# Design review: a nanobody against a Bacteroidota glycosyl hydrolase

Target sequence: MGKIKSNARIFSILTIILGVTFLFQSCKEKKSSNPENEWINLFDGKTTEGWRVYNGDEMPKKWAVIDGNLTFNTELKLEQEFSGGGDIIYYKEEFDNFELYVEWKLPKGGNSGILYHVKEGYKTPFDVAPEYQLLDDDGWEEINNAKLEEWQKAGADYAMYTADENKKKLNPAGEWNSSKIVYTGERVEHWLNGELILSFVPYSEDWYQRKNSGKWKDYPDYKKFKKGYIALQDHDSPIWFKTIKLRPL

Starting nanobody sequence: EVQLVESGGGLVQAGGSLRLFCAASGFKVSRYILAWLRQAPGKRREWVADIDAFGITDYADSVKDRFTISRDNAKNTVSLQMNSLKPEDTAIYFCARVLGWYGGHPDFEPVRADYWGQGTQVTVSS

Computed backbone of the complex, before any changes:
């Protein structure tokens, strides 16, 4: 509360130079929660510390650290069918505005997702939260002998916004990709392999038209919350995460 | 220790009613998704109804308007009121703590649950 930047400095002191400088500093700090925001490693490269299953209490057994990567292991055999899996959340902190950087790898036709502003208690994280799609587009189409809609492809804001095909450069199955999500409340950006592939204004008229006319029209709480957990999707596909780091904005 | 214990099953004539109870221990029912599933002889276990952490309920088409799921947070129980029972409702009924569904719809996809009760038999005679 005692931050000097929020005060008009008693309102009694005005000079043209001080007023201009004051305005510049006030504008700069209005946009950011901290001028020197630090990166938080959501994955430490060694353990699953900080992660647990969505709607549950423990880390699912199929999510493990293998060779320094947070990995969904579909080869792990368990006694109960459909056990040991589930979407996972970083439970230590909820985030509102942020920059999230993720390095990921999928096998041919592999599928996953990164979700943000997740709240628990829903049947799935996407009931409430947007998704940065992770997919091996070409492999999926080949294996299924089918065409994907653009809103289903890697990098999309799932069922809302699609990537710019001229900017999108998805690496082949078995190779690493890097993704970035920037959320400020005024603007959402998706980046793939260093390229800005889409952006939009959340809660704009255009956003509501899309929310109310497509897949999410039947999901009344879709993107209801402006703060929540980061989640990683189990879509019954192997995935490797090398880096997962976030800085609050 | 998480436990789910079903009760209230029995024999009832077609057109009759039963109420099942699921007593939970080791967690608060108000913080999780609880579901009823059933398994008839020779059939796969099928989802019947659920109640989420916000109290929102959902039902399989085959029981809609006849069954009502409810939650009592003070007693830490979930119940299933079953009215207008049919011989086709004959099954073992299970209570489960649900993490989610593969594919997003309980009618068509396996339920992902981390805890199950032992089940209670419901038999509907014609």
């Amino acid at each position: 509360m005692g931050k000097i930047k929020s005060n008009a400095r008693i309102f009694s002191i005005l000079t043209i130079i001080l007023g201009v400088t004051f305005l510049f500093q006030s504008c700069k700090e209005k946009k950011s929660s901290n001028p020197e925001n630090e990166w938080i490693n959501l994955f430490d490269g060694k353990t699953t510390e900080g992660w647990r299953v969505y709607n549950g209490d423990e880390m699912p057994k199929k999510w493990a650290v293998i060779d320094g990567n947070l990995t969904f292991n579909t080869e792990l055999k368990l006694e109960q069918e459909f056990s040991g899996g589930g979407d996972i959340i970083y439970y230590k902190e909820e985030f509102d505005n942020f920059e999230l950087y993720v390095e990921w790898k999928l096998p041919k036709g592999g599928n996953s997702g990164i979700l943000y502003h997740v709240k628990e208690g829903y049947k799935t994280p996407f009931d409430v939260a947007p998704e940065y799609q992770l997919l091996d587009d070409d492999g999926w189409e080949e294996i299924n002998n089918a065409k994907l809609e653009e809103w289903q492809k890697a990098g999309a804001d799932y069922a809302m916004y699609t990537a710019d095909e001229n900017k999108k450069k998805l690496n082949p199955a078995g190779e690493w990709n890097s993704s970035k999500i920037v959320y400020t409340g005024e603007r959402v950006e998706h980046w793939l392999n260093g390229e800005l592939i889409l952006s939009f204004v959340p809660y704009s008229e255009d956003w509501y038209q899309r929310k109310n006319s497509g897949k999410w029209k039947d999901y009344p709480d879709y993107k209801k919350f402006k703060k929540g957990y980061i989640a990683l999707q189990d879509h019954d596909s192997p995935i490797w995460f090398k880096t997962i780091k976030l800085r609050p904005l | 220790e998480v436990q789910l214990v079903e009760s209230g099953g029995g024999l009832v004539q077609a057109g009759g009613s039963l109420r099942l109870f699921c007593a939970a221990s080791g967690f608060k029912v108000s913080r999780y998704i609880l579901a009823w599933l059933r398994q008839a002889p020779g059939k796969r276990r099928e989802w019947v109804a659920d109640i989420d952490a916000f109290g929102i309920t959902d039902y399989a088409d085959s029981v809609k308007d006849r069954f009502t799921i409810s939650r009592d947070n003070a007693k830490n129980t979930v119940s299933l009121q079953m009215n207008s029972l049919k011989p086709e409702d004959t099954a073992i009924y299970f209570c489960a703590r649900v993490l989610g569904w593969y594919g997003g719809h309980p009618d068509f996809e396996p339920v992902r649950a981390d805890y199950w009760g032992q089940g209670t038999q419901v038999t509907v005679s014609s």

The target is a glycosyl hydrolase from Bacteroidota, possibly a single domain of it, and the binder is a 126-residue VHH. Numbering is sequential along each chain and follows no antibody scheme. Every structure and outcome here is a model's prediction, not an experimental result.

The site is mostly loops. Around the target's G121, Y122 and K123, binder A53 and F54 lie against the loop, while binder I33 and W101 flank the lysine and D50 and D58 pair with its charge.

Around the target's V53, N55 and D57, binder L99 and Y32 supply packing and hydrogen bonds, and binder R97 forms a salt bridge with the aspartate. Further along CDR3, Y102 and P110 rest on target F82, and R112 lies over target G86 and pairs with D234.

## 1. I33V and Y102R

With I33V and Y102R made, predicted binding is greatly improved over the starting design. Binder R102 keeps the tyrosine's contact with target F82 and adds packing and a salt bridge to D236. Arginine suits this spot because its long stem can lie against a ring while its tip reaches a carboxylate.

In CDR1, the smaller V33 still meets target K123. Binder D50 now packs against that lysine, and binder A53 and R112 gain hydrogen bonds to the target backbone at G121 and G85, though Y32 loses its bond to target D57. The new charge pair plausibly helps, but neither mutation is isolated. This variant becomes the current lead.

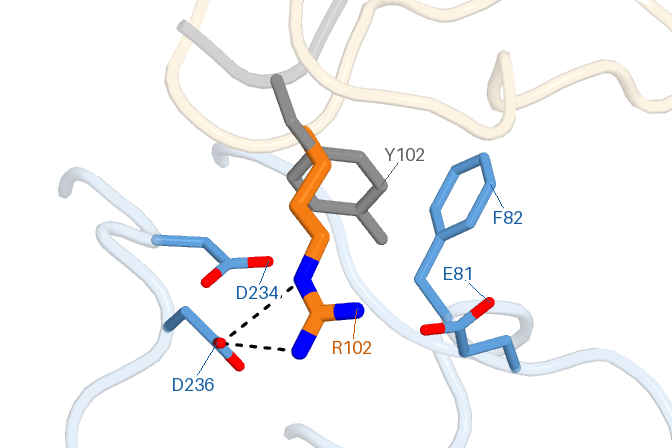
Y102R, with the old side chain in gray, the new one in orange, and target E81, F82, D234 and D236 in blue. Only one of the repeated predictions is pictured each time, with dashes for its possible hydrogen bonds; the text goes by what most predictions agree on, which may be fewer bonds.

## 2. G104T and R112T

Benchmarked against the current lead, the variant with G104T and R112T ranks lower for predicted binding. Binder R112 lies along target G85 and G86 and pairs with D234, whereas the short, neutral threonine only grazes G85. Binder position 104 loses its faint contact with target T124 and F126, and binder E109 replaces P110 against target F82. The missing arginine is the likelier cost, and neither mutation is kept.

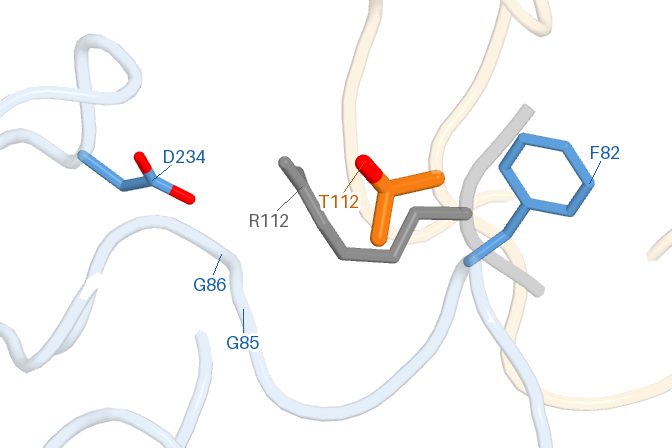
R112T beside target F82, G85, G86 and D234.

## 3. L99K and G104E

L99K and G104E are predicted to make the nanobody bind much worse. In CDR3, K99 keeps the leucine's contact with target V53 but leaves N55 and hydrogen-bonds to the G85 backbone. Binder E104 merely brushes target Y158. The pose shifts and binder R112 loses its hold on G85, suggesting that the new charges fit the existing arrangement poorly. The lead stands.

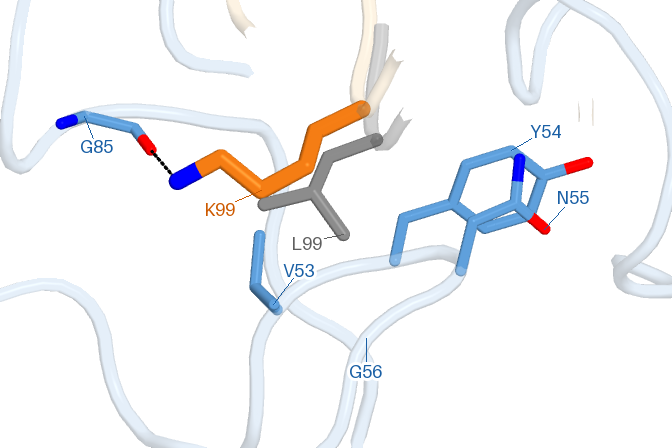
L99K among target V53, Y54, N55, G56 and G85.

## 4. R97H and G104Y

Computationally, the binder carrying R97H and G104Y binds far less favorably than the current lead. Histidine is shorter than arginine and mostly uncharged, and binder H97 gives up the salt bridge to target D57 for a glancing contact with N55. Binder Y104 settles against target H235 in a shifted pose, while R112 loosens from target G85 and G86. Lost charge or added bulk could be responsible, and both mutations are dropped.

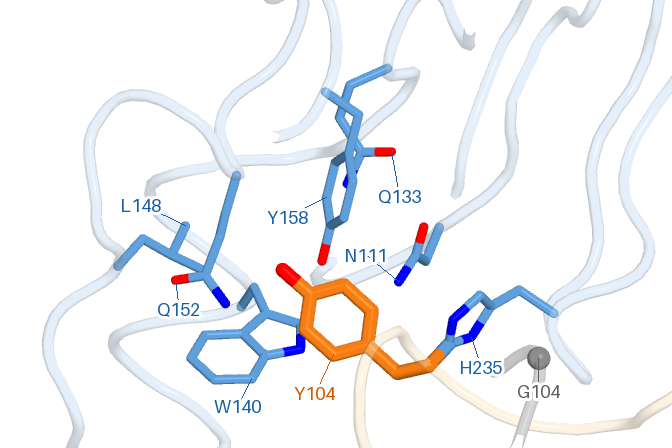
G104Y near target W140, Y158 and H235, with the old binder laid onto the new pose.

## 5. D52E and R97V

The variant with D52E and R97V shows much poorer predicted binding. In the lead, D52 of CDR2 skims target G121 to K123, and binder R97 pairs with target D57. Valine cannot make that salt bridge, and a longer acid at 52 might crowd the loop. The variant cannot be placed reliably, so both ideas are inferences from the lead, which stays.

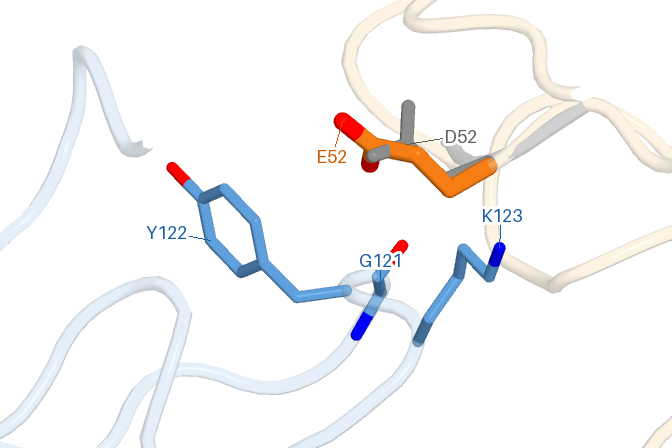
D52E beside target G121, Y122 and K123, with the variant laid onto the earlier design's pose.

## 6. V111A and D114E

With V111A and D114E, the modelled complex seems far more loosely bound. Alanine removes binder V111's light touch on target F82. Binder E114 gains a hydrogen bond to the backbone of target D57 but remains near its negative charge. Target D234 also changes partners, from binder R112 to R102. The direct changes look too small for such a drop, so a disturbed CDR3 conformation may contribute. Neither mutation is kept.

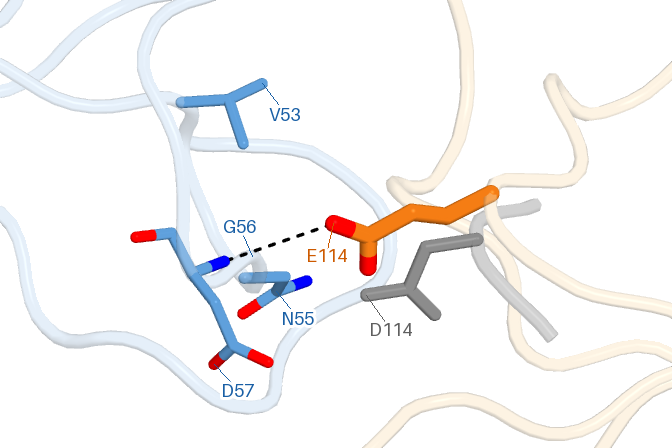
D114E beside target V53, N55, G56 and D57.

## 7. F54H and R112T

If F54H and R112T were made, binding would be expected to suffer. In CDR2, H54 preserves the ring's packing against target G121 and Y122 and adds a hydrogen bond to the E120 backbone. Binder T112 again loses the salt bridge to target D234 and the close fit over G85 and G86. The similar decline in variant 2 points toward R112T without isolating it. The lead is unchanged.

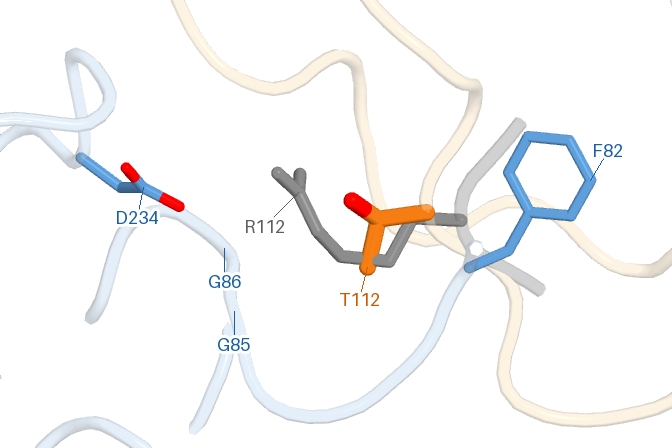
R112T with target F82, G85, G86 and D234.

## 8. R102L and V111K

Against the current lead, the variant with R102L and V111K ranks far lower for predicted binding. Leucine cannot reproduce binder R102's salt bridge with target D236, and lysine puts a charge where binder V111 sits at the edge of target F82. Either could hurt, but no dependable binding mode emerges to show how. Both are discarded.

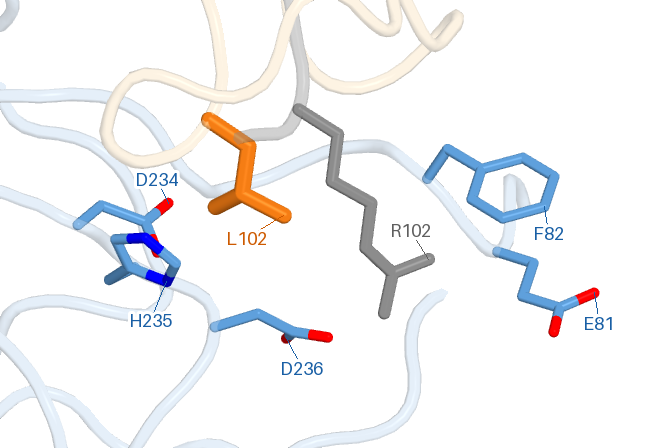
R102L near target E81, F82, D234, H235 and D236.

## 9. D50E and F54I

D50E and F54I make the nanobody a much worse binder in the prediction. Both alter CDR2, where D50 pairs with target K123 and F54 covers target G121 and Y122. Glutamate keeps the charge but moves it outward, and isoleucine replaces a flat ring with a branched chain. Shape may therefore matter here, although the variant's placement is too uncertain to tell. The lead stays.

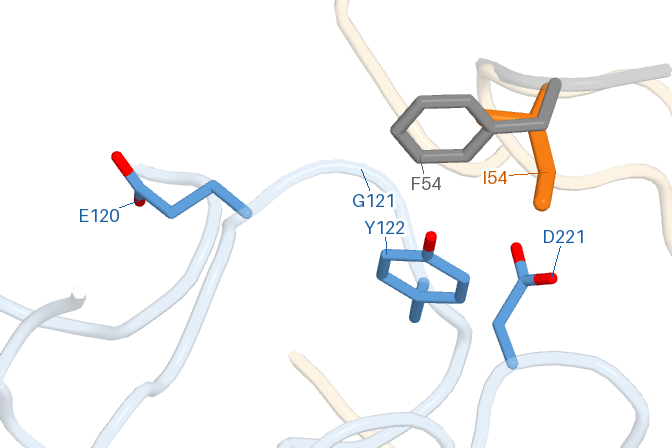
F54I beside target E120, G121, Y122 and D221.

## 10. V33L and V111W

The binder carrying V33L and V111W is computed to bind far less favorably than the current lead. Binder L33 still contacts target K123, but binder D50 no longer packs against it. Binder W111 loses the valine's slight contact with target F82, and neighboring R112 loses its hydrogen bond to target G85. The larger side chains may be displacing useful neighbors, and neither is carried forward.

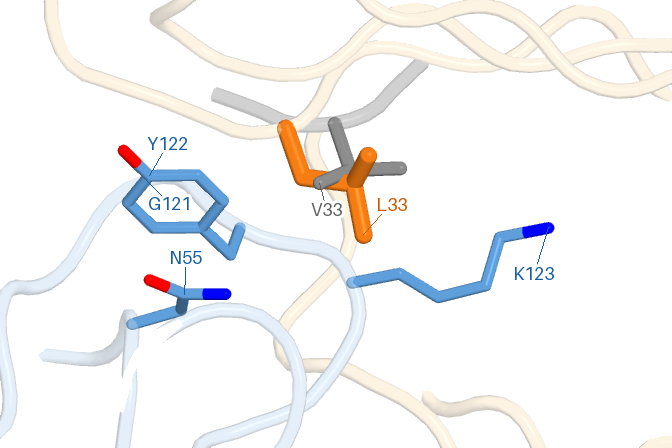
V33L among target N55, G121, Y122 and K123.

## 11. R97N and R112W

The variant with R97N and R112W shows much poorer computed binding. The salt bridges to target D57 and D234 disappear. Binder N97 only grazes target N55, and W112 leaves the target's G85 and G86 to lean on F82. Binder Y32 regains contact with target N55 and D57, but these neutral interactions apparently cannot replace the charge pairs. The lead holds.

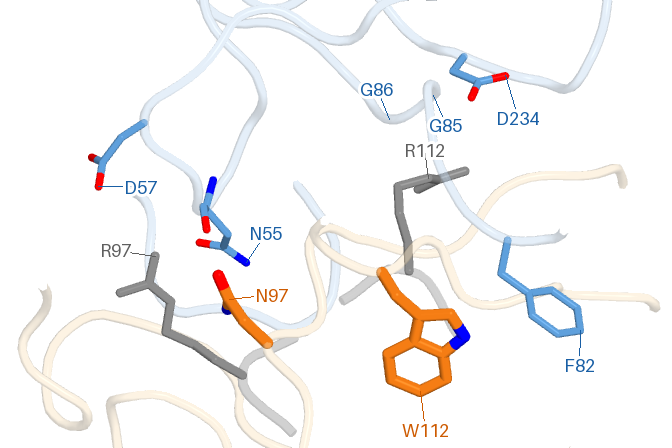
R112W and R97N with target N55, D57, F82, G85, G86 and D234.

## 12. I56K and H105W

With I56K and H105W, the modelled complex seems more tightly bound. Neither original residue consistently reaches the target. In CDR3, W105 now lays its broad ring against target D236, while K56 in CDR2 lightly touches target D218 and P220.

Binder P110 leaves target F82, and R112 loses its hydrogen bond to target G85, but the salt bridges survive. Extra buried surface or the lysine's approach to an acid could explain the gain. This variant becomes the current lead, adding both mutations to I33V and Y102R.

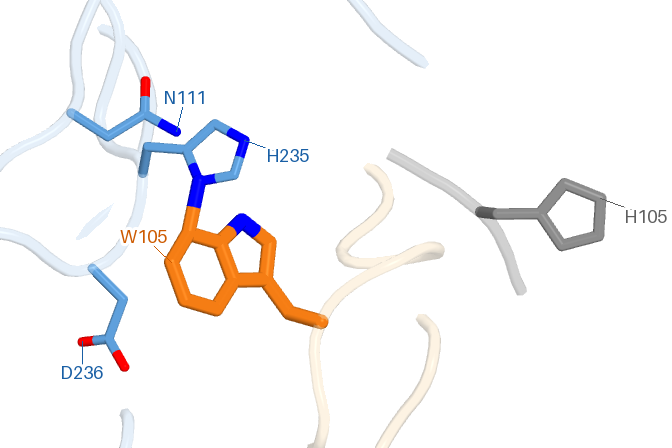
H105W near target N111, H235 and D236, with the old binder laid onto the new pose.

## 13. W101F and P110H

If W101F and P110H are added, binding is expected to improve. Binder F101 retains aromatic packing against target K123, though the backbone hydrogen bond that W101 makes to it is lost. Binder position 110 stays clear of the target as either proline or histidine. The pose shifts, and binder L99 gains packing against target N55. The contacts do not clearly explain the benefit, which may come from CDR3 shape. Both mutations pass into the current lead.

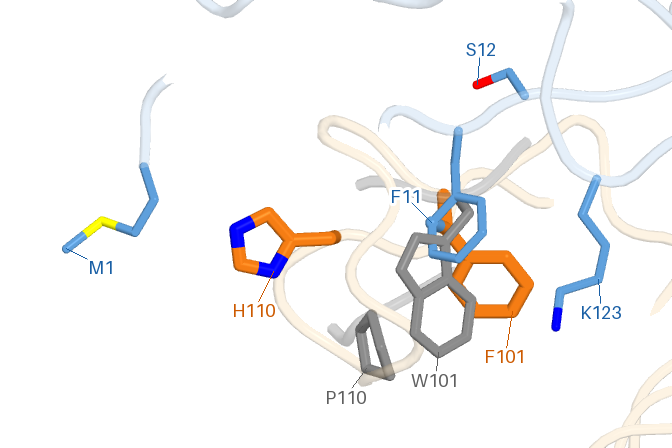
W101F and P110H with target M1, F11, S12 and K123, the old binder laid onto the new pose.

## 14. V33E and G104H

Benchmarked against the current lead, the variant with V33E and G104H ranks far lower for predicted binding. An acid next to target K123 might look attractive, but binder D50 and D58 already serve that charge, and E33 may repel them while sacrificing valine's nonpolar contact. Histidine adds bulk where binder G104 skirts target T124 and F126. Without a trustworthy pose, these explanations are tentative. Neither mutation is kept.

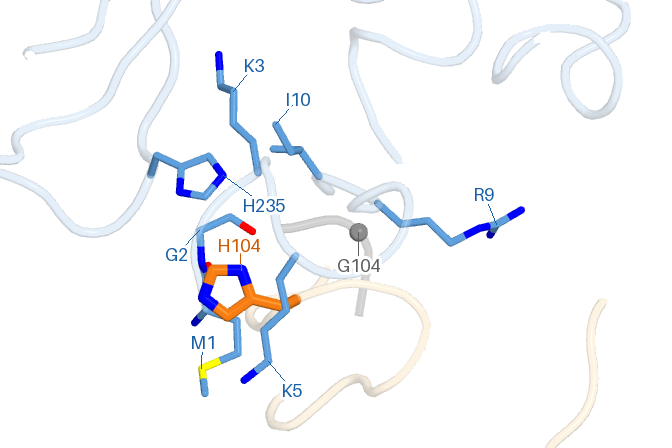
G104H near target K3, K5, R9 and H235, with the variant laid onto the earlier design's pose.

## 15. V33R and R112Y

V33R and R112Y are predicted to make binding much worse. Binder R33 still lies against target K123 but brings a positive charge beside it. In the shifted pose, binder D50 loses its packing on that lysine and A53 separates from target G121. Binder Y112 still covers target G85 and G86, yet offers D234 a hydrogen bond in place of a salt bridge. Both mutations plausibly worsen the charge match, and the lead stays.

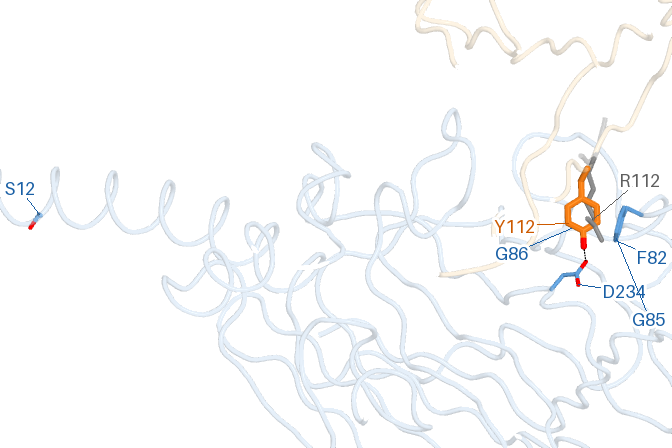
R112Y beside target S12, F82, G85, G86 and D234.

## 16. G104D and P106K

Computationally, the binder carrying G104D and P106K binds comparably to the current lead. Binder D104 trades glycine's faint contacts for a salt bridge with target K215, while position 106 remains off the target. As the pose shifts, binder W105 meets target H235, and R102 pairs with target D234 but approaches the like-charged K62. Binder R97 loses its bridge to target D57, and D114 moves away from that acid. Gains and losses appear to cancel, and the lead is retained.

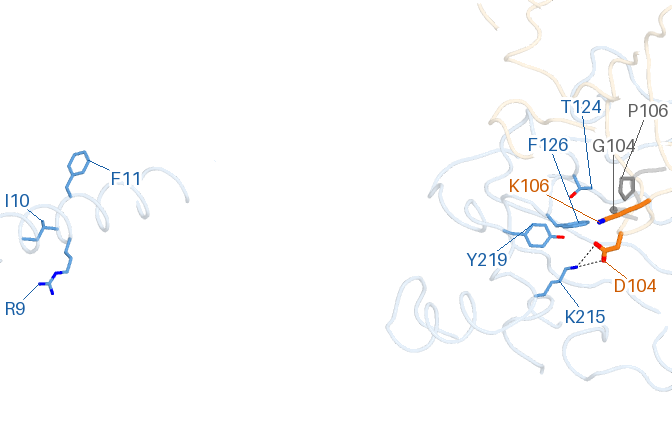
G104D and P106K with target residues including T124, F126, K215 and Y219.

## The final design and what the target wants

The best design is variant 13, carrying I33V, I56K, W101F, Y102R, H105W and P110H. Its predicted binding is far better than the starting design's, and its interface is modelled with confidence.

Final sequence: EVQLVESGGGLVQAGGSLRLFCAASGFKVSRYVLAWLRQAPGKRREWVADIDAFGKTDYADSVKDRFTISRDNAKNTVSLQMNSLKPEDTAIYFCARVLGFRGGWPDFEHVRADYWGQGTQVTVSS

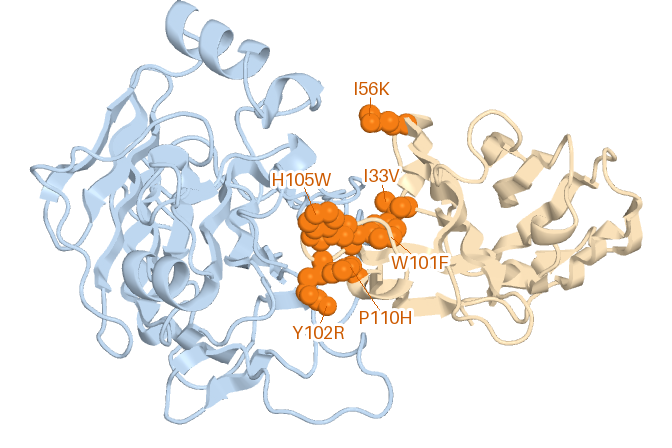
The whole final complex, with the target in pale blue, the binder in pale orange and the side chains that differ from the start as orange spheres.

The predictions favor arginines at binder positions 97, 102 and 112, facing target D57, D236 and D234 respectively. Around target K123, they favor aspartates at binder 50 and 58, a compact valine at 33 and an aromatic ring at 101.

Nonpolar packing completes the interface: binder A53 and F54 on the target's G121 loop, L99 on target V53 and N55, and F108 on target F82. The binder pairs K56 with W105 and F101 with H110 are also favored, although only F101 among them is a clear contact in the final model.

The predictions argue against replacing those arginines, putting bulk or charge at binder 33, or disturbing the D50 and F54 pair, L99 or V111. Because mutations come in pairs throughout, these single-position preferences remain inferences. The favored pattern is to preserve the existing charge pairs and add contacts around them.